The nanobody covered a surface of strands, adjoining loops and a little helix on ribosomal protein L14E/L6E/L27E from Lachnospiraceae, using both its CDR loops and its framework. Every structure and binding outcome described here was computed, and none was measured. Numbering runs sequentially along each chain rather than following an antibody scheme.

Target sequence: MLEIERGMVVKSLAGHDKTQLYVIISVEGEYVYLADGKCRTMDHLKKKKKKHIQLTSYVDEDIRLGGRIENSSIRKLLKSVAAKQELEIQS

Starting nanobody: QVKLQQSGGGLVQPGGSLRLSCAASESIANADFTGWYRQAPGNQRELVATIFRSGSTDYADSVKGRFTISRDNAKNTVYLQMNNLEPGDTAVYYCNLWMPPSRGNLEGYWGQGTQVTVSS

Each variant was compared with the parent sequence, the best design up to that point. All mutations were in the nanobody.

## Variant 1: CDR3

G to P at position 104, N to A at 105 and L to M at 106 were predicted to impair binding severely. The parent's G104 and L106 made backbone hydrogen bonds with target K47 and L45, while N105 bonded to target R40. The variant had no reliable placement, possibly because proline restricts the backbone and lacks an amide hydrogen.

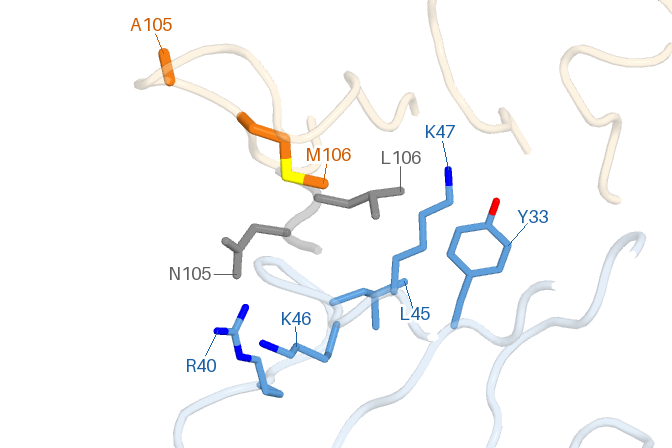
L to M at 106 and N to A at 105 on the parent's pose near target R40, L45 and K47, with old side chains gray, new ones orange and the target blue. The close-ups each come from a single predicted structure, whose polar contacts are dashed; a bond that most other predictions lack is treated as absent in the text.

## Variant 2: CDR1 and CDR3

For F to Y at position 33 with L to H at 106, the predicted effect was strongly negative. Both original residues lay against target Y33, and the nanobody's F33 also touched target S26 and L45. Added polarity may have suited this largely nonpolar patch poorly, although no dependable complex emerged.

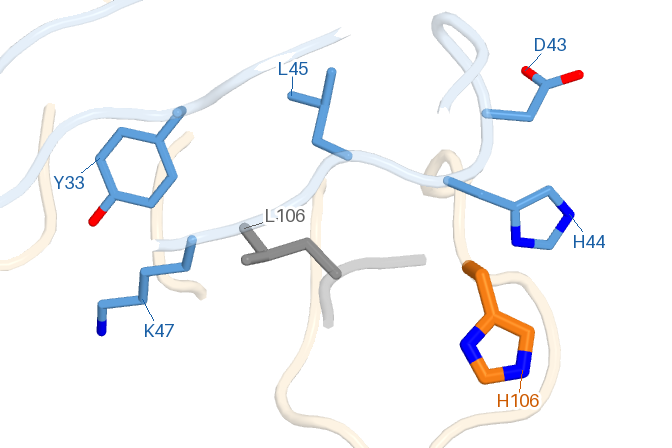
L to H at 106, overlaid near target Y33, L45 and K47.

## Variant 3: CDR1 and CDR3

D to K at position 32 with G to S at 104 was predicted to destabilize the complex greatly. D32 had formed a salt bridge with target K47 and a hydrogen bond with target Y33. The new arrangement was uncertain, but lysine would plausibly repel K47.

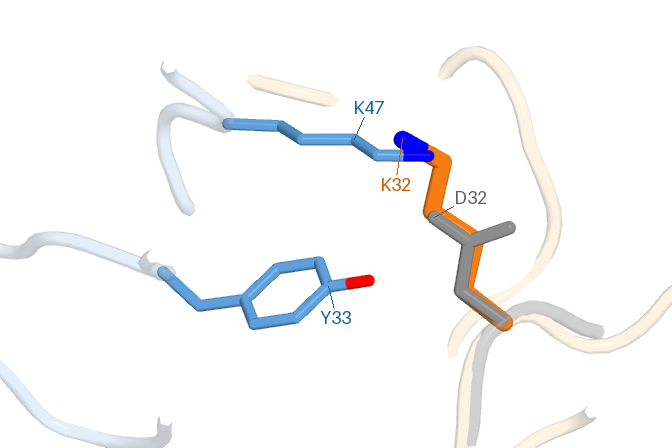
D to K at 32, overlaid near target Y33 and K47.

## Variant 4: CDR1 and CDR3

D to I at position 32 and P to Y at 101 had a large negative predicted effect, leaving no credible binding mode. Nanobody P101 had no persistent contact, so losing the aspartate's bonds to target Y33 and K47 was the more evident possible cause.

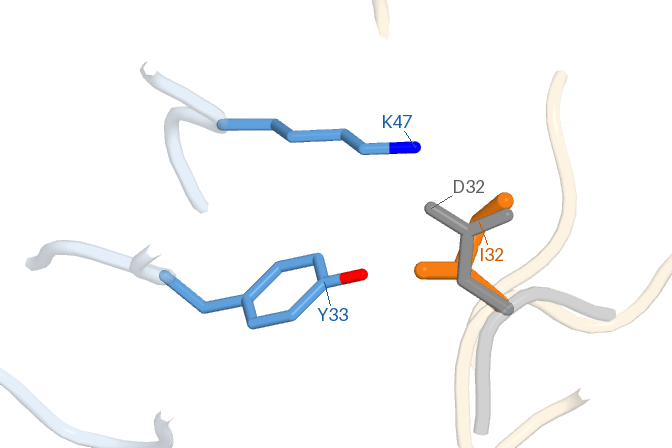
D to I at 32, overlaid near target Y33 and K47.

## Variant 5: CDR1 and CDR3

Together, F to L at position 33, G to D at 104 and L to F at 106 were predicted to impair binding sharply. The complex was unresolved. Exchanging leucine and phenylalanine preserved hydrophobicity but may have spoiled the fit around target Y33, while aspartate could have strained the backbone bonded to target K47.

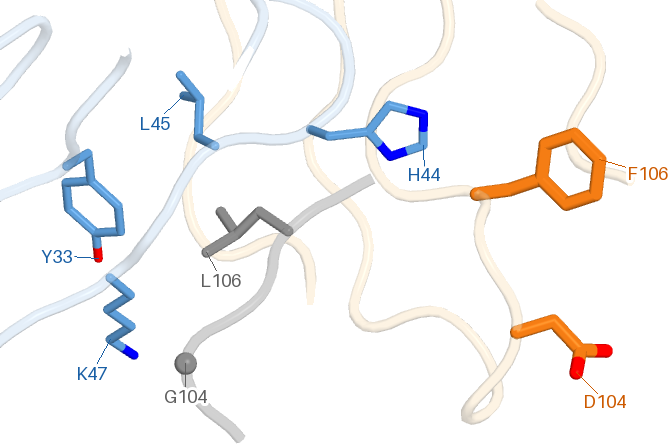
L to F at 106 and G to D at 104, overlaid near target Y33, L45 and K47.

## Variant 6: CDR2 and CDR3

S to V at position 54 with G to M at 108 was predicted to destabilize the complex markedly. Valine could not reproduce the serine's hydrogen bond to target E28, and methionine may have crowded the backbone pairing with target D43. Without a trustworthy pose, both explanations remained tentative.

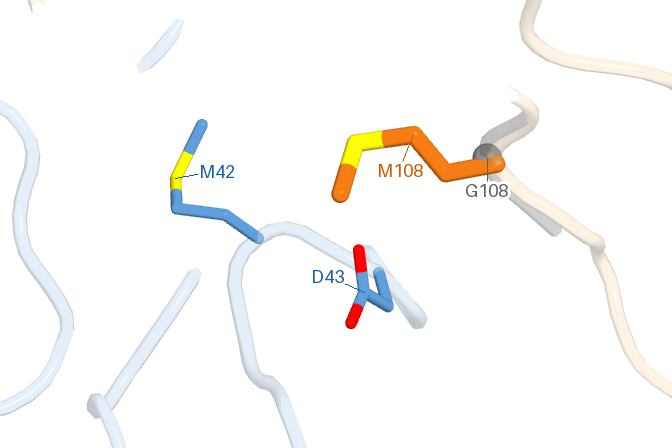
G to M at 108, overlaid near target M42 and D43.

## Variant 7: CDR1 and CDR2

The predicted effect of D to G at position 32 and F to K at 52 was strongly negative, with no settled orientation. Glycine removed the charge facing target K47. Lysine might have paired with target E28, but it sacrificed the ring that had rested there.

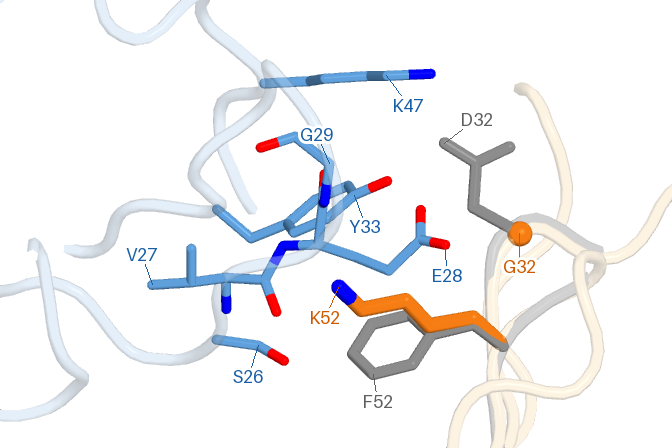
F to K at 52 and D to G at 32, overlaid near target E28, Y33 and K47.

## Variant 8: CDR2 and CDR3

F to L at position 52, G to Y at 104 and L to S at 106 were predicted to impair binding greatly. No convincing complex formed. The smaller side chains may have thinned the packing on target E28, Y33 and K47, while tyrosine added bulk at a backbone contact.

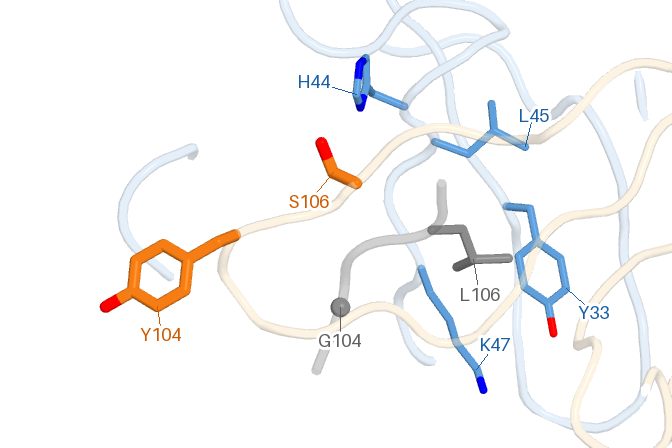
L to S at 106 and G to Y at 104, overlaid near target Y33, L45 and K47.

## Variant 9: CDR1 and CDR3

D to E at position 32 with E to G at 107 had a plainly negative predicted effect, though a milder one than the preceding variants. Placement was again doubtful. Glutamate kept the charge facing target K47 but may have reached too far, and glycine gave up the side chain that had bonded to target H44.

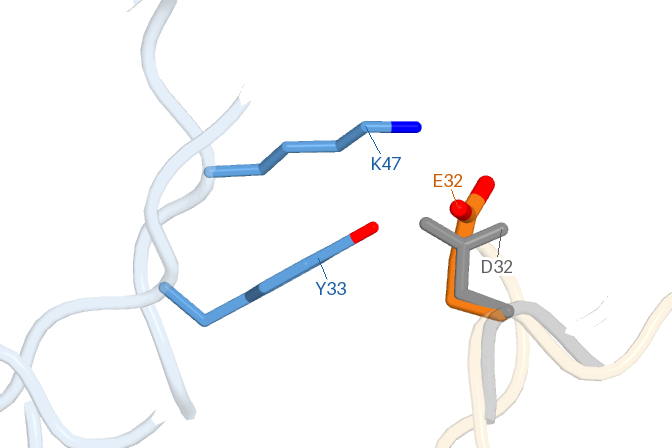
D to E at 32, overlaid near target Y33 and K47.

## Variant 10: CDR2 and CDR3

S to Y at position 54 and G to H at 108 were predicted to destabilize the complex severely. Rings replaced small residues that had hydrogen-bonded to target E28 and D43, so crowding was plausible, although the model gave no firm pose.

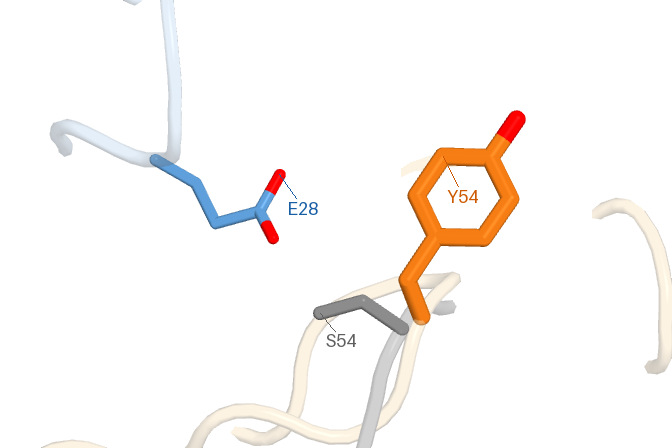
S to Y at 54, overlaid near target E28.

## Variant 11: CDR1 and CDR2

With F to R at position 33 and Y to L at 59, the predicted effect was very negative. Nanobody Y59 had bonded to target R6 through its backbone, which leucine could also supply. Charge beside target Y33 and L45 seemed the likelier problem, but the new contacts could not be established.

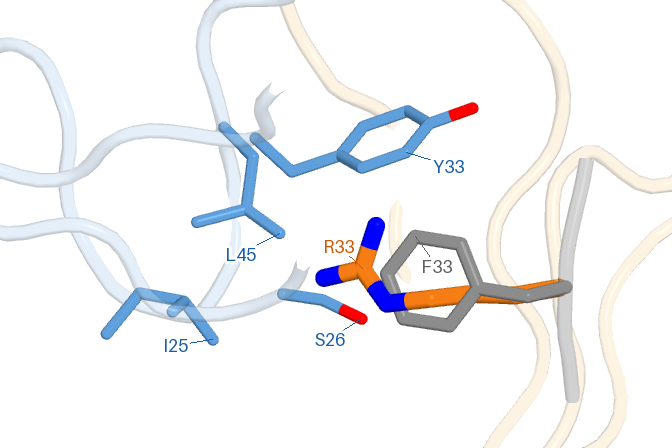
F to R at 33, overlaid near target S26, Y33 and L45.

## Variant 12: CDR3

W to Y at position 98, N to V at 105 and E to R at 107 were predicted to improve binding. Tyrosine kept the tryptophan's packing on target L45 and added a hydrogen bond to the backbone of target M42. Valine traded a hydrogen bond to target R40 for packing on R40 and H44, whereas arginine lost the bond to H44 and only grazed the target.

Nanobody P101 also settled against target K47, and D32 lost its packing on target Y33. The new backbone bond may have helped, but no mutation was tested alone. This variant became the parent sequence.

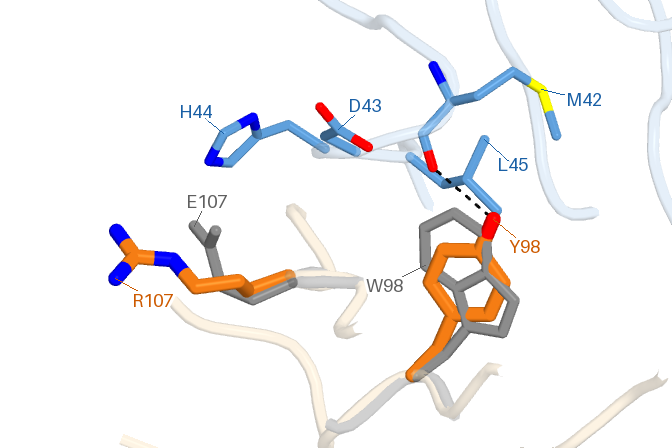
W to Y at 98 and E to R at 107 beside target M42, D43, H44 and L45.

## Variant 13: CDR2

F to W at position 52 with S to L at 56 was predicted to impair binding heavily, and gave no reliable complex. F52 had lain against target E28, which S56 now scarcely reached. Larger nonpolar groups may have fitted poorly around that carboxylate.

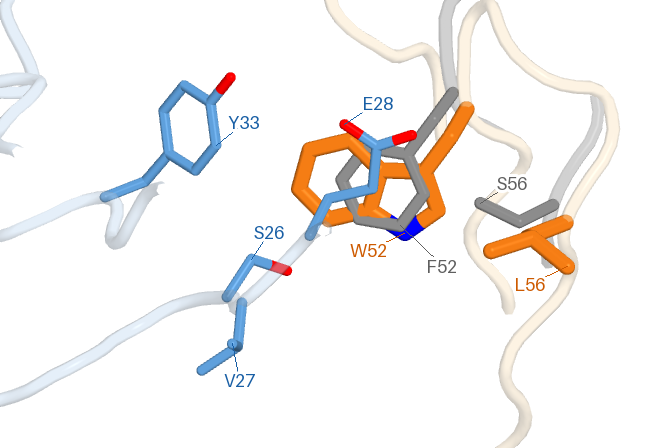
F to W at 52 and S to L at 56 beside target S26, V27 and E28.

## Variant 14: CDR3

R to G at position 103 and G to A at 108 were predicted to stabilize the complex. Alanine retained the backbone bond to target D43 and added packing against it, suggesting room for a methyl group. Position 103 only brushed target K46 before and after, though removing arginine may have eased repulsion. Both mutations were carried forward.

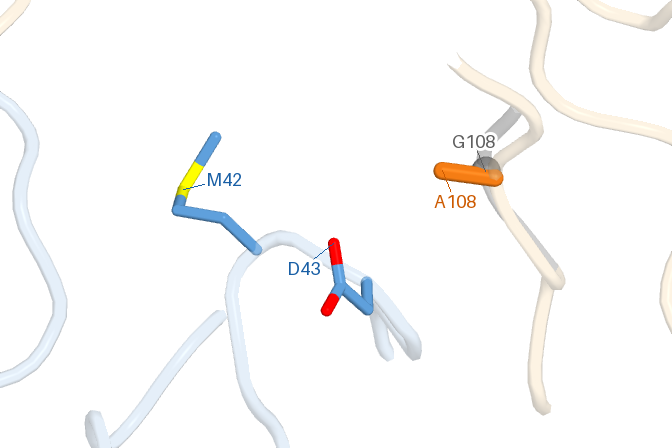
G to A at 108 beside target M42 and D43.

## Variant 15: CDR1 and CDR3

D to P at position 32, Y to F at 98 and R to K at 107 had a strongly negative predicted effect. They removed the acid paired with target K47, the hydroxyl available to target M42 and the arginine now resting on target H44. The pose was indeterminate, and any of these could have mattered.

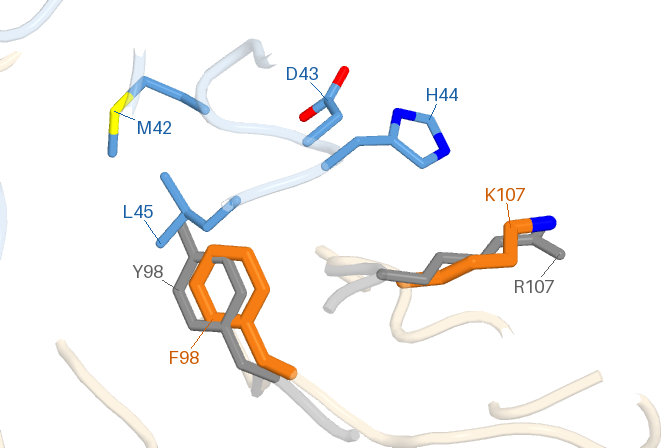
Y to F at 98 and R to K at 107, overlaid near target M42, H44 and L45.

## Variant 16: CDR1, CDR2 and CDR3

D to G at position 32, D to S at 58 and Y to I at 98 were predicted to destabilize the complex greatly. The new side chains could not maintain the salt bridges to target K47 and R6 or the bond to target M42, perhaps explaining why no consistent placement appeared.

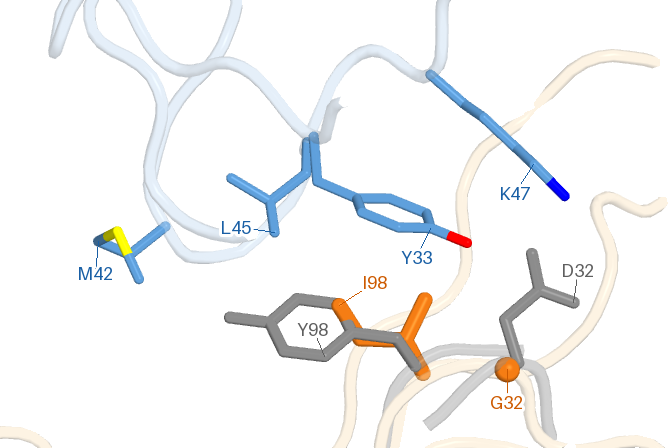
Y to I at 98 and D to G at 32, overlaid near target Y33, M42, L45 and K47.

## Variant 17: CDR3

For Y to H at position 98 with G to L at 104, the predicted effect was strongly negative. Leucine preserved the backbone bond to target K47, but the shorter histidine hardly reached target M42 and L45. Although nanobody D32 regained packing on target Y33, P101 left target K47, and framework Y37 and R45 lost contacts with target I69 and E70. The disturbance therefore appeared to extend beyond CDR3.

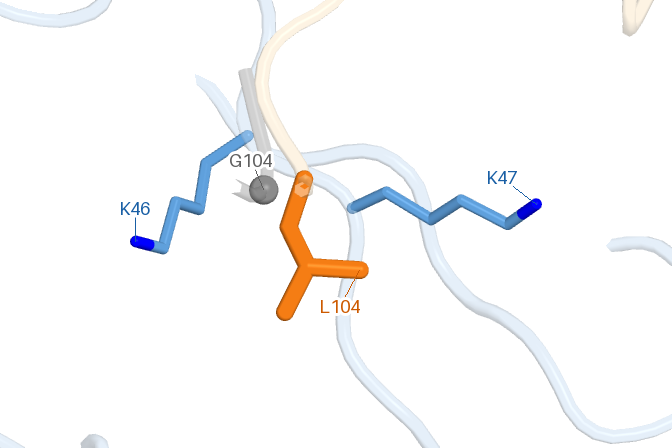
G to L at 104 beside target K46 and K47.

## Variant 18: CDR3

P to L at position 101 with L to V at 106 was predicted to improve binding. Valine kept the backbone bond to target L45 and packed on target Y33 and L45 instead of Y33 and K47. Position 101 also withdrew from K47. Nanobody D32 recovered its hydrogen bond and packing with target Y33, F52 reached target V27, and V105 left target R40. Valine's compact, strand-favoring shape may have helped, though its contribution was not isolated. The pair entered the parent sequence.

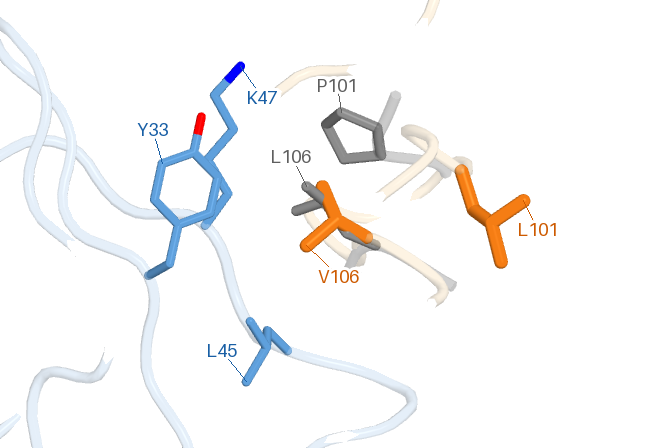
L to V at 106 and P to L at 101 with target Y33, L45 and K47.

## Variant 19: CDR2 and CDR3

D to K at position 58 and Y to P at 98 were predicted to impair binding severely, leaving the orientation undefined. Lysine probably turned attraction to target R6 into repulsion, and proline removed the ring that had engaged target M42 and L45.

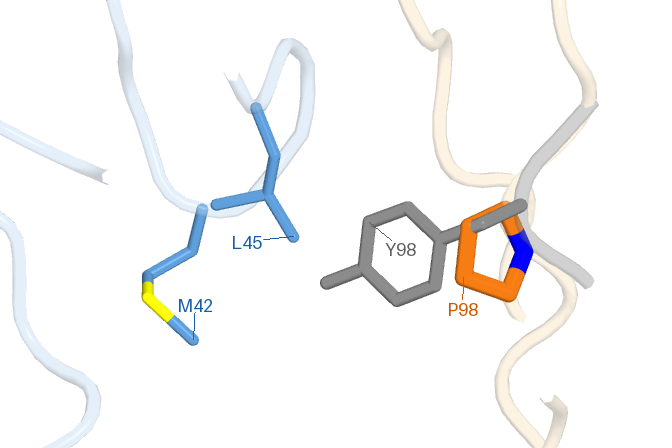
Y to P at 98, overlaid near target M42 and L45.

## The final design

Variant 18 was the best design, with a confidently modelled interface and far better predicted binding than the start. Its mutations all lay in CDR3: Y98, L101, G103, V105, V106, R107 and A108.

Final nanobody: QVKLQQSGGGLVQPGGSLRLSCAASESIANADFTGWYRQAPGNQRELVATIFRSGSTDYADSVKGRFTISRDNAKNTVYLQMNNLEPGDTAVYYCNLYMPLSGGVVRAYWGQGTQVTVSS

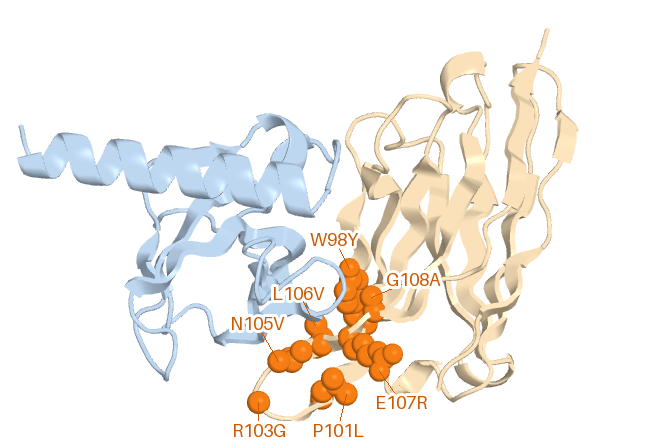
The final complex, with the target pale blue, the nanobody pale orange and side chains differing from the start as orange spheres.

The predictions favored a CDR3 running along target D43 to K47, held by backbone bonds from nanobody G103, G104, V106 and A108. Small residues suited 103, 104 and 108, and valine suited 105 and 106. Tyrosine at 98 reached both the backbone of target M42 and the side chain of L45, while R107 lay on target H44.

Around this segment, the favored design kept aspartates at 32 and 58 opposite target K47 and R6, phenylalanines at 33 and 52 against target Y33 and S26 to E28, and serine at 54 for target E28. Framework residues 44 to 47 and 61 held the target from L65 to S73, and W110 bonded to target D43, although these positions were never varied.

The predictions disfavored variants that replaced either aspartate or phenylalanine, enlarged 54 or 104, put bulky groups at 108, or introduced polar or aromatic residues at 106. Because mutations always came in combination, these preferences remained inferences for any single position.